# Reading substitutions in a minibinder against a DUF6894 protein

The target is a DUF6894 domain-containing protein from Tardiphaga sp.

Target sequence: MAVMENFTPARMRCRTMPRFFFHFVAKTLLEDEAGATFPDAEKALLHARVMAAELAQNDLLAGCAIVVANEAEDELFEIPLTCWAS

Starting binder sequence: NLRRKLEEAQEAIRKMMRKGLEKSSSMKAKRKYRGASLALQVILEQLMDEGKSPEEIMKMLQESIDQLLKGVEFAEELSEEVMKDVKKVLFQ

Backbone model:
Amino acid sequence: MAVMENFTPARMRCRTMPRFFFHFVAKTLLEDEAGATFPDAEKALLHARVMAAELAQNDLLAGCAIVVANEAEDELFEIPLTCWAS
Amino acid sequence: NLRRKLEEAQEAIRKMMRKGLEKSSSMKAKRKYRGASLALQVILEQLMDEGKSPEEIMKMLQESIDQLLKGVEFAEELSEEVMKDVKKVLFQ
Repeated sequence: MAVMENFTPARMRCRTMPRFFFHFVAKTLLEDEAGATFPDAEKALLHARVMAAELAQNDLLAGCAIVVANEAEDELFEIPLTCWAS
Repeated sequence: NLRRKLEEAQEAIRKMMRKGLEKSSSMKAKRKYRGASLALQVILEQLMDEGKSPEEIMKMLQESIDQLLKGVEFAEELSEEVMKDVKKVLFQ
């Protein structure tokens, strides 16, 4: 797809924030129905990494992961919950 | 049967998340509710698959929700509500 919006939308719409979804992959896929808005995918990734780190404190969730998707349902990132390295 | 109970209890957990997202004003609180909902649903399914008793499941869910929602807005109210709903399902 062309990036035609580089020359036009920048004037007024730079504050529009895309919505991202934080699905949870376990035995099954648990879908995030609400999502949250972030300035860009890097900020959504940071949010997912913080969430994964918080959840990793529970050893019952070992082997699970968070999948970050956009509104078009493209899977952008997969962040495994951190198992204890030691 | 156990599958129906699992689905009903997981819906109660998702309801708690929806209320937490609606009531919360901060992104941190919203992250906590989103994470807690996902975690509790997985933990519940795993404990039921392992054949744990309703009493043990409730104990472990309570410990998990206390940890996951520590210091979060409205957590006391919403935790009490969801645990009451889950207990009703598991002991029916």

Every structure and outcome here comes from computational prediction, with nothing measured in a lab.

## Helix 2 and the target's acidic side chains

As a result of Lys32Arg and Gly35Tyr in the binder's helix 2, predicted affinity decreases. Binder Lys32 forms a salt bridge with target Glu54, while Gly35 grazes target Met51 and Leu55, where a tyrosine may not fit. The mutant has no reliable bound model to confirm this. Only improvements are carried forward, so the starting design remains the running best.

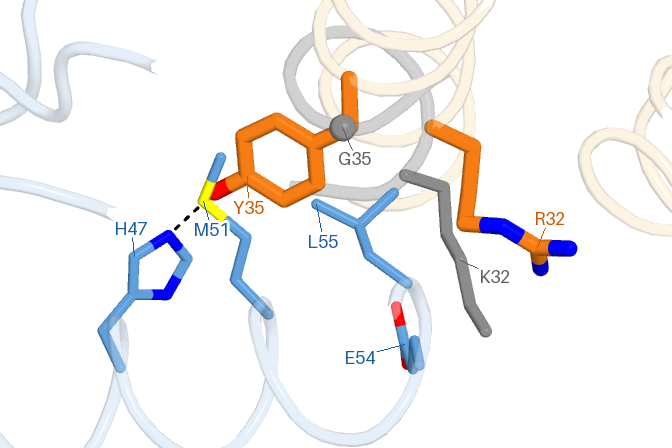
Gly35Tyr and Lys32Arg near target Met51, Glu54 and Leu55, with old side chains gray, new ones orange and target residues blue. Dashes in these pictures mark polar contacts in a single prediction; the discussion ignores those that don't recur across predictions.

The Arg34Trp and Asp49Glu variant of the binder is predicted to lose affinity. Binder Arg34 lies against target Phe22 and Met51, pairs with Asp32 and hydrogen-bonds to the target's Gly35 backbone. Binder Asp49 pairs with target Lys27. Glutamate preserves a charge and tryptophan removes one, but the mutant's placement is uncertain and either could contribute.

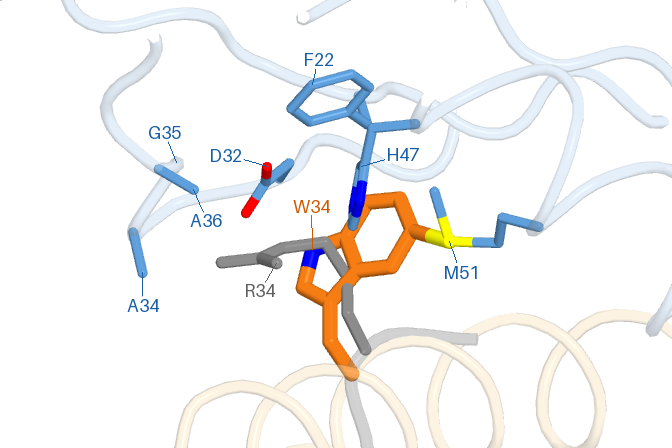
Arg34Trp beside target Phe22, Asp32, Gly35 and Met51.

With Met27Thr and Arg31Leu in place, modelled binding is weaker than for the running best. Binder Met27 rests on target Phe38 and His47, and binder Arg31 stretches over target His47, Val50 and Met51 to pair with Glu54. Both replacements are shorter and leucine is uncharged, which may explain why no convincing complex emerges.

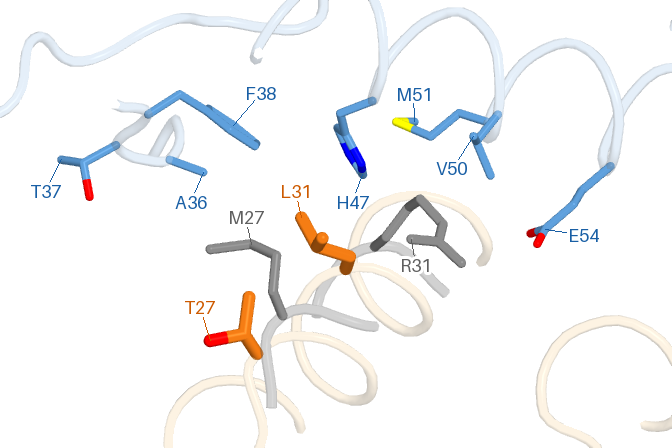
Arg31Leu and Met27Thr near target Phe38, His47, Val50 and Glu54.

## Around target Glu54, Leu55 and Asn58

With Gln46Lys and Leu68Phe in place, the binder is predicted to outbind the running best. The old side chains only brush target Leu60 and Leu55, respectively. Now binder Lys46 donates a hydrogen bond to the Leu60 backbone, and Phe68, on helix 3, lays its broader ring against target Leu55 and Asn58. Binder Ala39 also reaches target Leu55, and binder Gln67 bonds to the target's Gln57 backbone. Either substitution could drive the gain, and both are carried forward.

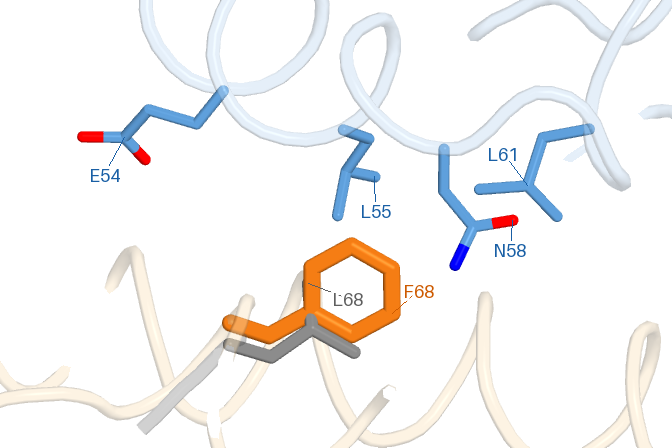
Leu68Phe among target Glu54, Leu55, Asn58 and Leu61.

Lys32Arg and Ser64Asn in the binder are expected to lower affinity for the target. Arginine keeps lysine's charge yet loses the salt bridge to target Glu54, suggesting that geometry matters too. Binder Asn64 hydrogen-bonds to target Asn58 as serine does, but nearby Gln67 loses its bonds to target Gln57 and Asn58.

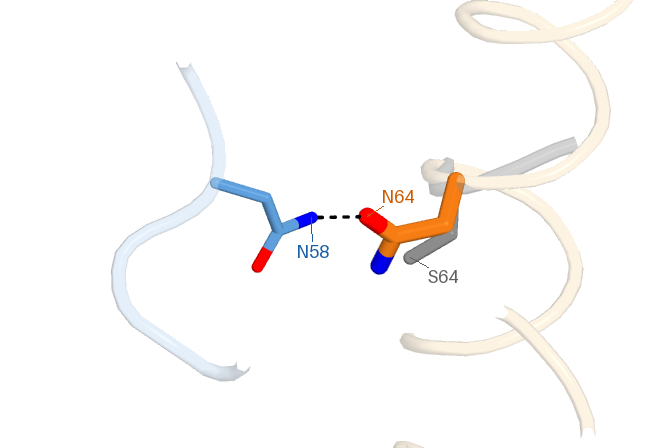
Ser64Asn next to target Asn58.

As a result of Gln67Asn and Phe68Tyr, computed affinity falls. Asparagine, one methylene shorter than glutamine, seems unable to reach target Gln57 and Asn58. Binder Tyr68 stays on target Leu55 but leaves Asn58. Binder Ala39 and Val42 also lose packing, although Gln41 gains contact with target Leu30.

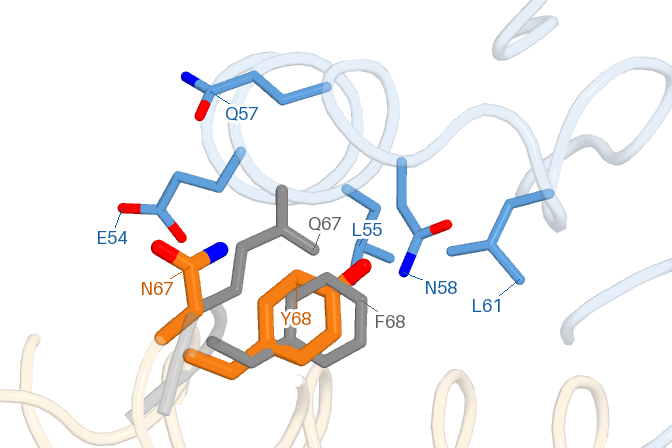
Phe68Tyr and Gln67Asn near target Leu55, Gln57 and Asn58.

The Arg31Val and Asp49Tyr mutant is predicted to lose a great deal of affinity. These substitutions remove the charges that pair with target Glu54 and Lys27, and valine is probably too short to cover target His47, Val50 and Met51. With no dependable bound structure, the two effects cannot be separated.

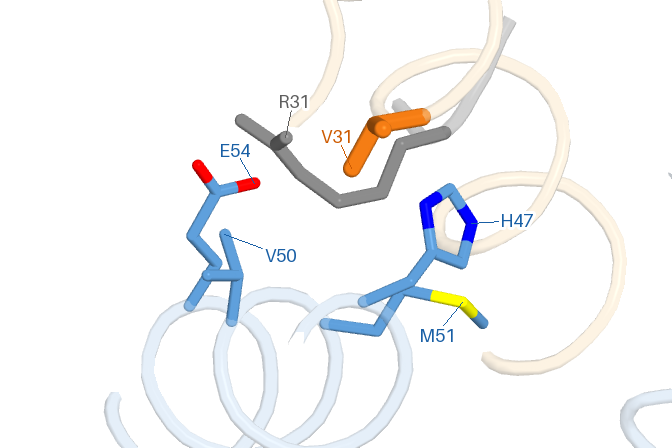
Arg31Val facing target His47, Val50, Met51 and Glu54.

With Arg18Tyr and Phe68Leu in place, predicted binding is weaker than for the running best. Binder position 18, on helix 1, only skims target Glu33 with either side chain. Returning position 68 to leucine gives up target Asn58 and most contact with Leu55, while binder Ala39 and Gln67 lose their recently gained contacts. This suggests that the ring supports its neighbors, though Tyr18 may share the cost.

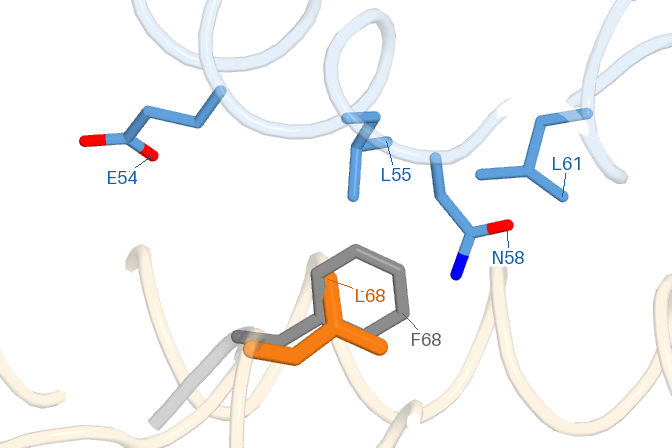
Phe68Leu beside target Leu55, Asn58 and Leu61.

With Ser64Asn and Gln67Thr in place, the modelled binder appears to underperform the running best. Binder Asn64 maintains the hydrogen bond to target Asn58, but Thr67 makes no lasting contact and binder Phe68 slips off Asn58. As with asparagine at position 67, the shorter side chain seems to lack glutamine's reach.

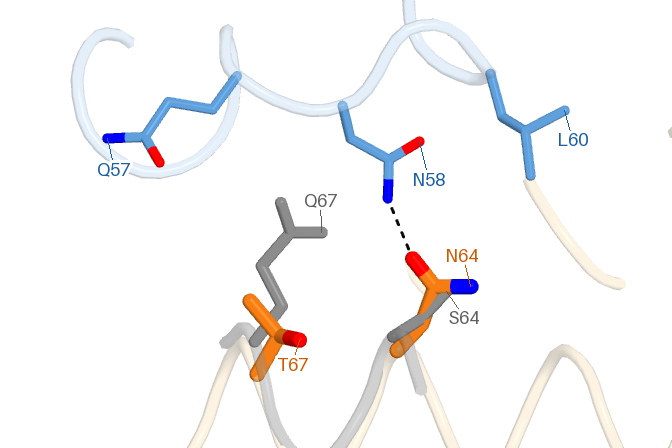
Gln67Thr and Ser64Asn near target Gln57, Asn58 and Leu60.

Arg31Trp and Gln41Met in the binder are expected to lower affinity sharply. Tryptophan settles against target Phe38 and His47, abandoning Val50, Met51 and the Glu54 salt bridge. Binder Met41, like glutamine, hardly meets target Leu30. New contacts from binder Arg14 and Met17 to the target loop around Glu33 apparently fail to compensate.

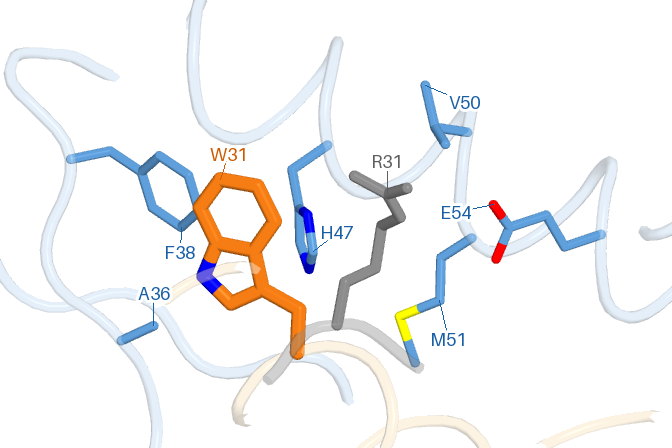
Arg31Trp among target Phe38, His47, Met51 and Glu54.

As a result of Lys32Tyr and Gly35Ala, predicted affinity drops steeply. Tyrosine cannot replace the salt bridge to target Glu54, and even alanine's methyl group might crowd target Met51 and Leu55. The mutant cannot be placed reliably, and since both replacements of binder Gly35 accompany a change at Lys32, crowding remains a conjecture.

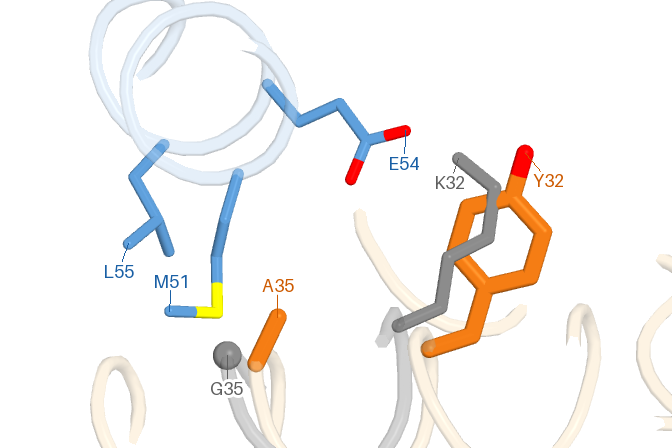
Gly35Ala and Lys32Tyr opposite target Met51, Glu54 and Leu55.

## The hydrophobic surface from target Leu60 to Phe22

The Ile43Leu and Lys46Val variant suffers a large loss of computed affinity. Binder Ile43 touches target Leu60 and Leu61, whereas the differently branched leucine holds only Leu60. Valine has no side-chain donor for the Leu60 backbone. Binder Ala39 also loses target Leu55 and Leu61, and binder Val42 loses target Leu30, suggesting that this stretch of helix loosens.

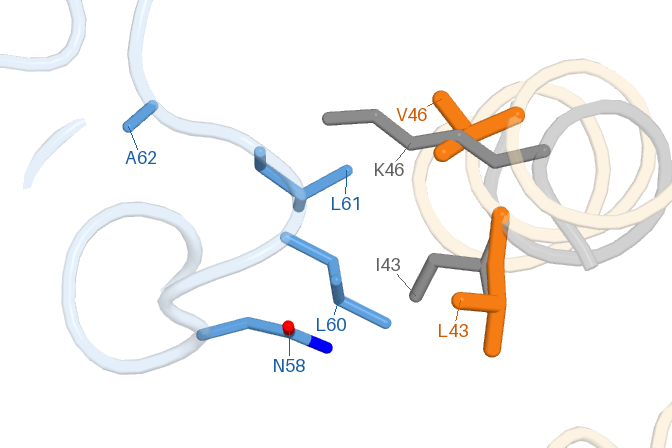
Ile43Leu and Lys46Val beside target Asn58, Leu60, Leu61 and Ala62.

With Leu38Phe and Ser64Asn in place, predicted binding is far stronger than for the running best. Binder Leu38 contacts target Phe24 and Leu30, and the larger ring keeps both while extending to Phe22, Glu31 and Asp32. Binder Arg31 and Gln41 gain packing as Ala39, Val42 and Ile43 lose some, and Asn64 preserves the bond to target Asn58. Aromatic packing against the target's strand phenylalanines is a plausible explanation, but neither substitution is tested alone. Both join the running best.

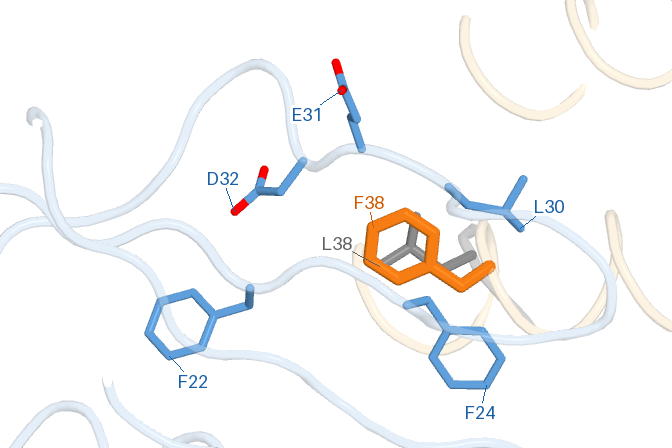
Leu38Phe among target Phe22, Phe24, Leu30, Glu31 and Asp32.

With Phe38Ile and Phe68Leu in place, the binder is predicted to fall far short of the running best. Binder Ile38 retains only target Phe24, and binder Leu68 scarcely reaches target Leu55. Binder Arg34 also leaves target Phe22, and binder Arg18 loses its salt bridge to target Glu33. The smaller aliphatic side chains seem unable to cover the surfaces that the rings occupy.

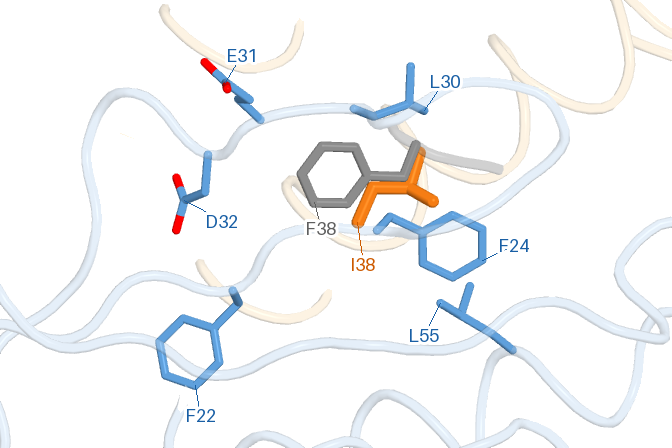
Phe38Ile facing target Phe22, Phe24 and Leu30.

## The arginines and the middle of helix 2

Arg31Asn and Ala39Met in the binder are expected to reduce affinity. Asparagine hydrogen-bonds to target His47 but gives up Val50, Met51 and Glu54, and binder Met27 and Lys32 lose packing too. Binder Met39 touches target Leu61 just as alanine does, so its extra bulk finds no new partner.

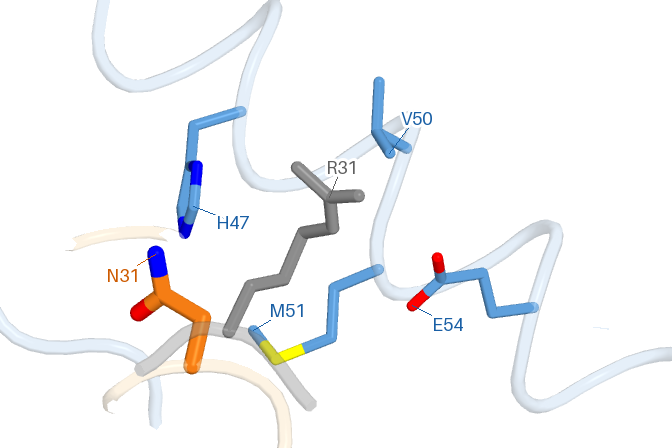
Arg31Asn near target His47, Val50, Met51 and Glu54.

As a result of Arg31Tyr and Ile43Glu, modelled affinity decreases greatly. Tyrosine lacks the positive charge that pairs with target Glu54, while glutamate brings a carboxylate to a position that rests on hydrophobic target Leu60. Both are plausible penalties, although there is no trustworthy complex to inspect.

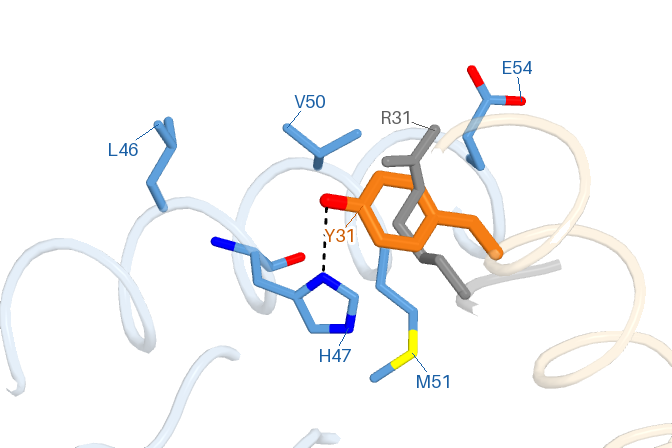
Arg31Tyr beside target Leu46, His47, Val50, Met51 and Glu54.

The Arg34Met and Ala39Pro mutant loses much of its predicted affinity. Methionine sustains none of arginine's interactions with target Phe22, Asp32, Gly35 and Met51. Proline adds contacts with target Phe24 and Leu55, but it lacks a backbone NH and may distort the helix. Farther away, binder Arg18 and Met27 lose their partners.

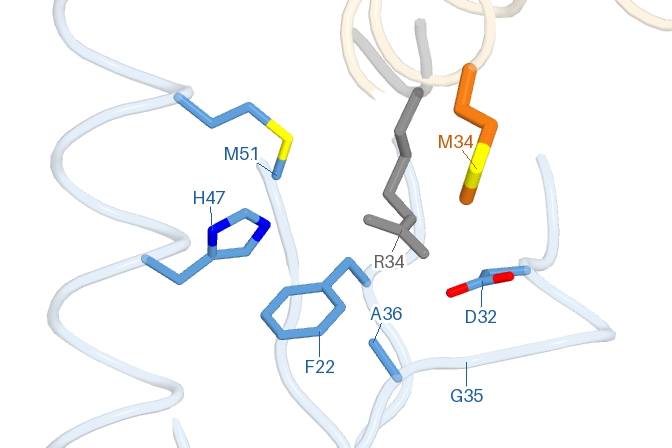
Arg34Met among target Phe22, Asp32, Gly35 and Met51.

With Ala39Ile and Glu45Tyr in place, computed binding is much weaker than for the running best. Binder position 39 trades target Leu61 for Leu55. Where Glu45 only grazes target Lys27, tyrosine lies against target Phe24, Thr28, Leu29 and Leu30, hydrogen-bonding to Thr28 and the Leu29 backbone. These added contacts do not explain the loss, but the whole binder sits differently, perhaps at the expense of its overall fit.

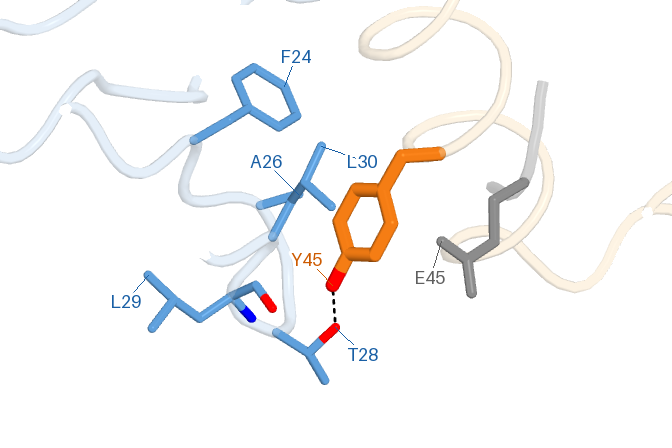
Glu45Tyr near target Phe24, Thr28, Leu29 and Leu30, with the old binder overlaid on the new pose.

With Arg34Tyr and Phe38Leu in place, the binder is expected to trail the running best by a wide margin. Tyrosine cannot form the salt bridge to target Asp32, and leucine has already shown a shorter reach than the ring. Both original residues touch target Phe22 and Asp32, so that patch probably suffers twice, though the mutant's binding mode is unresolved.

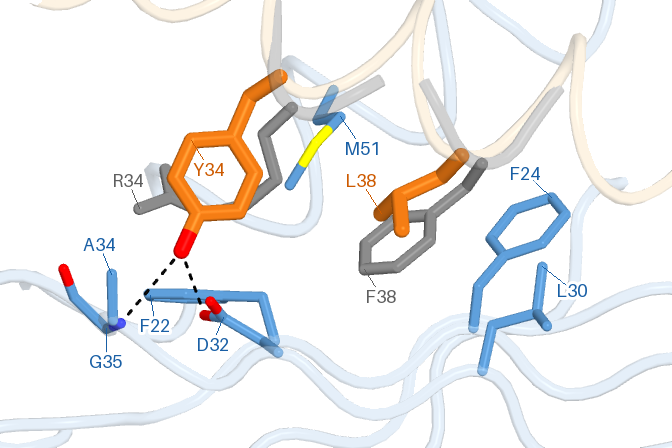
Arg34Tyr and Phe38Leu beside target Phe22, Phe24, Leu30 and Asp32.

## The whole interface

The best design overall carries Leu38Phe, Gln46Lys, Ser64Asn and Leu68Phe. Its interface is confidently modelled, and it is predicted to bind far better than the starting design.

Final binder sequence: NLRRKLEEAQEAIRKMMRKGLEKSSSMKAKRKYRGASFALQVILEKLMDEGKSPEEIMKMLQENIDQFLKGVEFAEELSEEVMKDVKKVLFQ

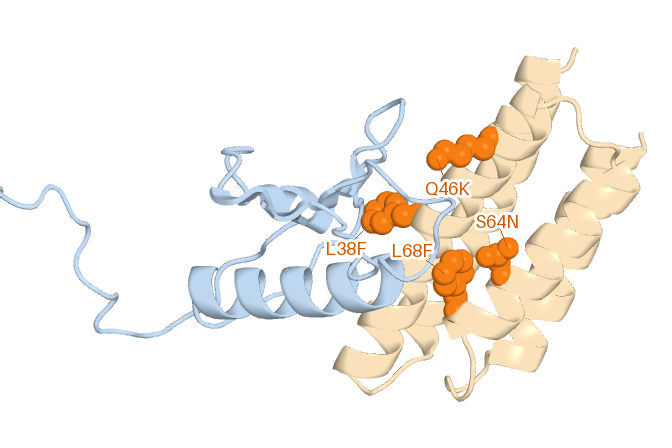
The final complex, with the target pale blue, the binder pale orange and the side chains that differ from the start as orange spheres.

The predictions favor a binder whose helix 2 combines long, positively charged side chains with hydrophobic packing. Binder Arg31 and Arg34 lie across the target surface and pair with its Glu54 and Asp32, respectively, while binder Lys32 also pairs with Glu54. Phenylalanine suits position 38, against target Phe22 and Phe24. Small Ala39 and nonpolar Val42 and Ile43 meet the target's Leu60 and Leu61 loop, where binder Lys46 supplies a hydrogen-bond donor. On helix 3, the favored pattern is phenylalanine at 68 against target Leu55, glutamine at 67, and a small polar residue at 64 for target Asn58.

The predictions argue against replacing Arg31, Lys32 or Arg34, shrinking either phenylalanine, shortening Gln67, or enlarging positions 35 and 39. Because every mutant changes two residues at once, these preferences are firmest where different pairings agree, as they do for binder Arg31 and Arg34.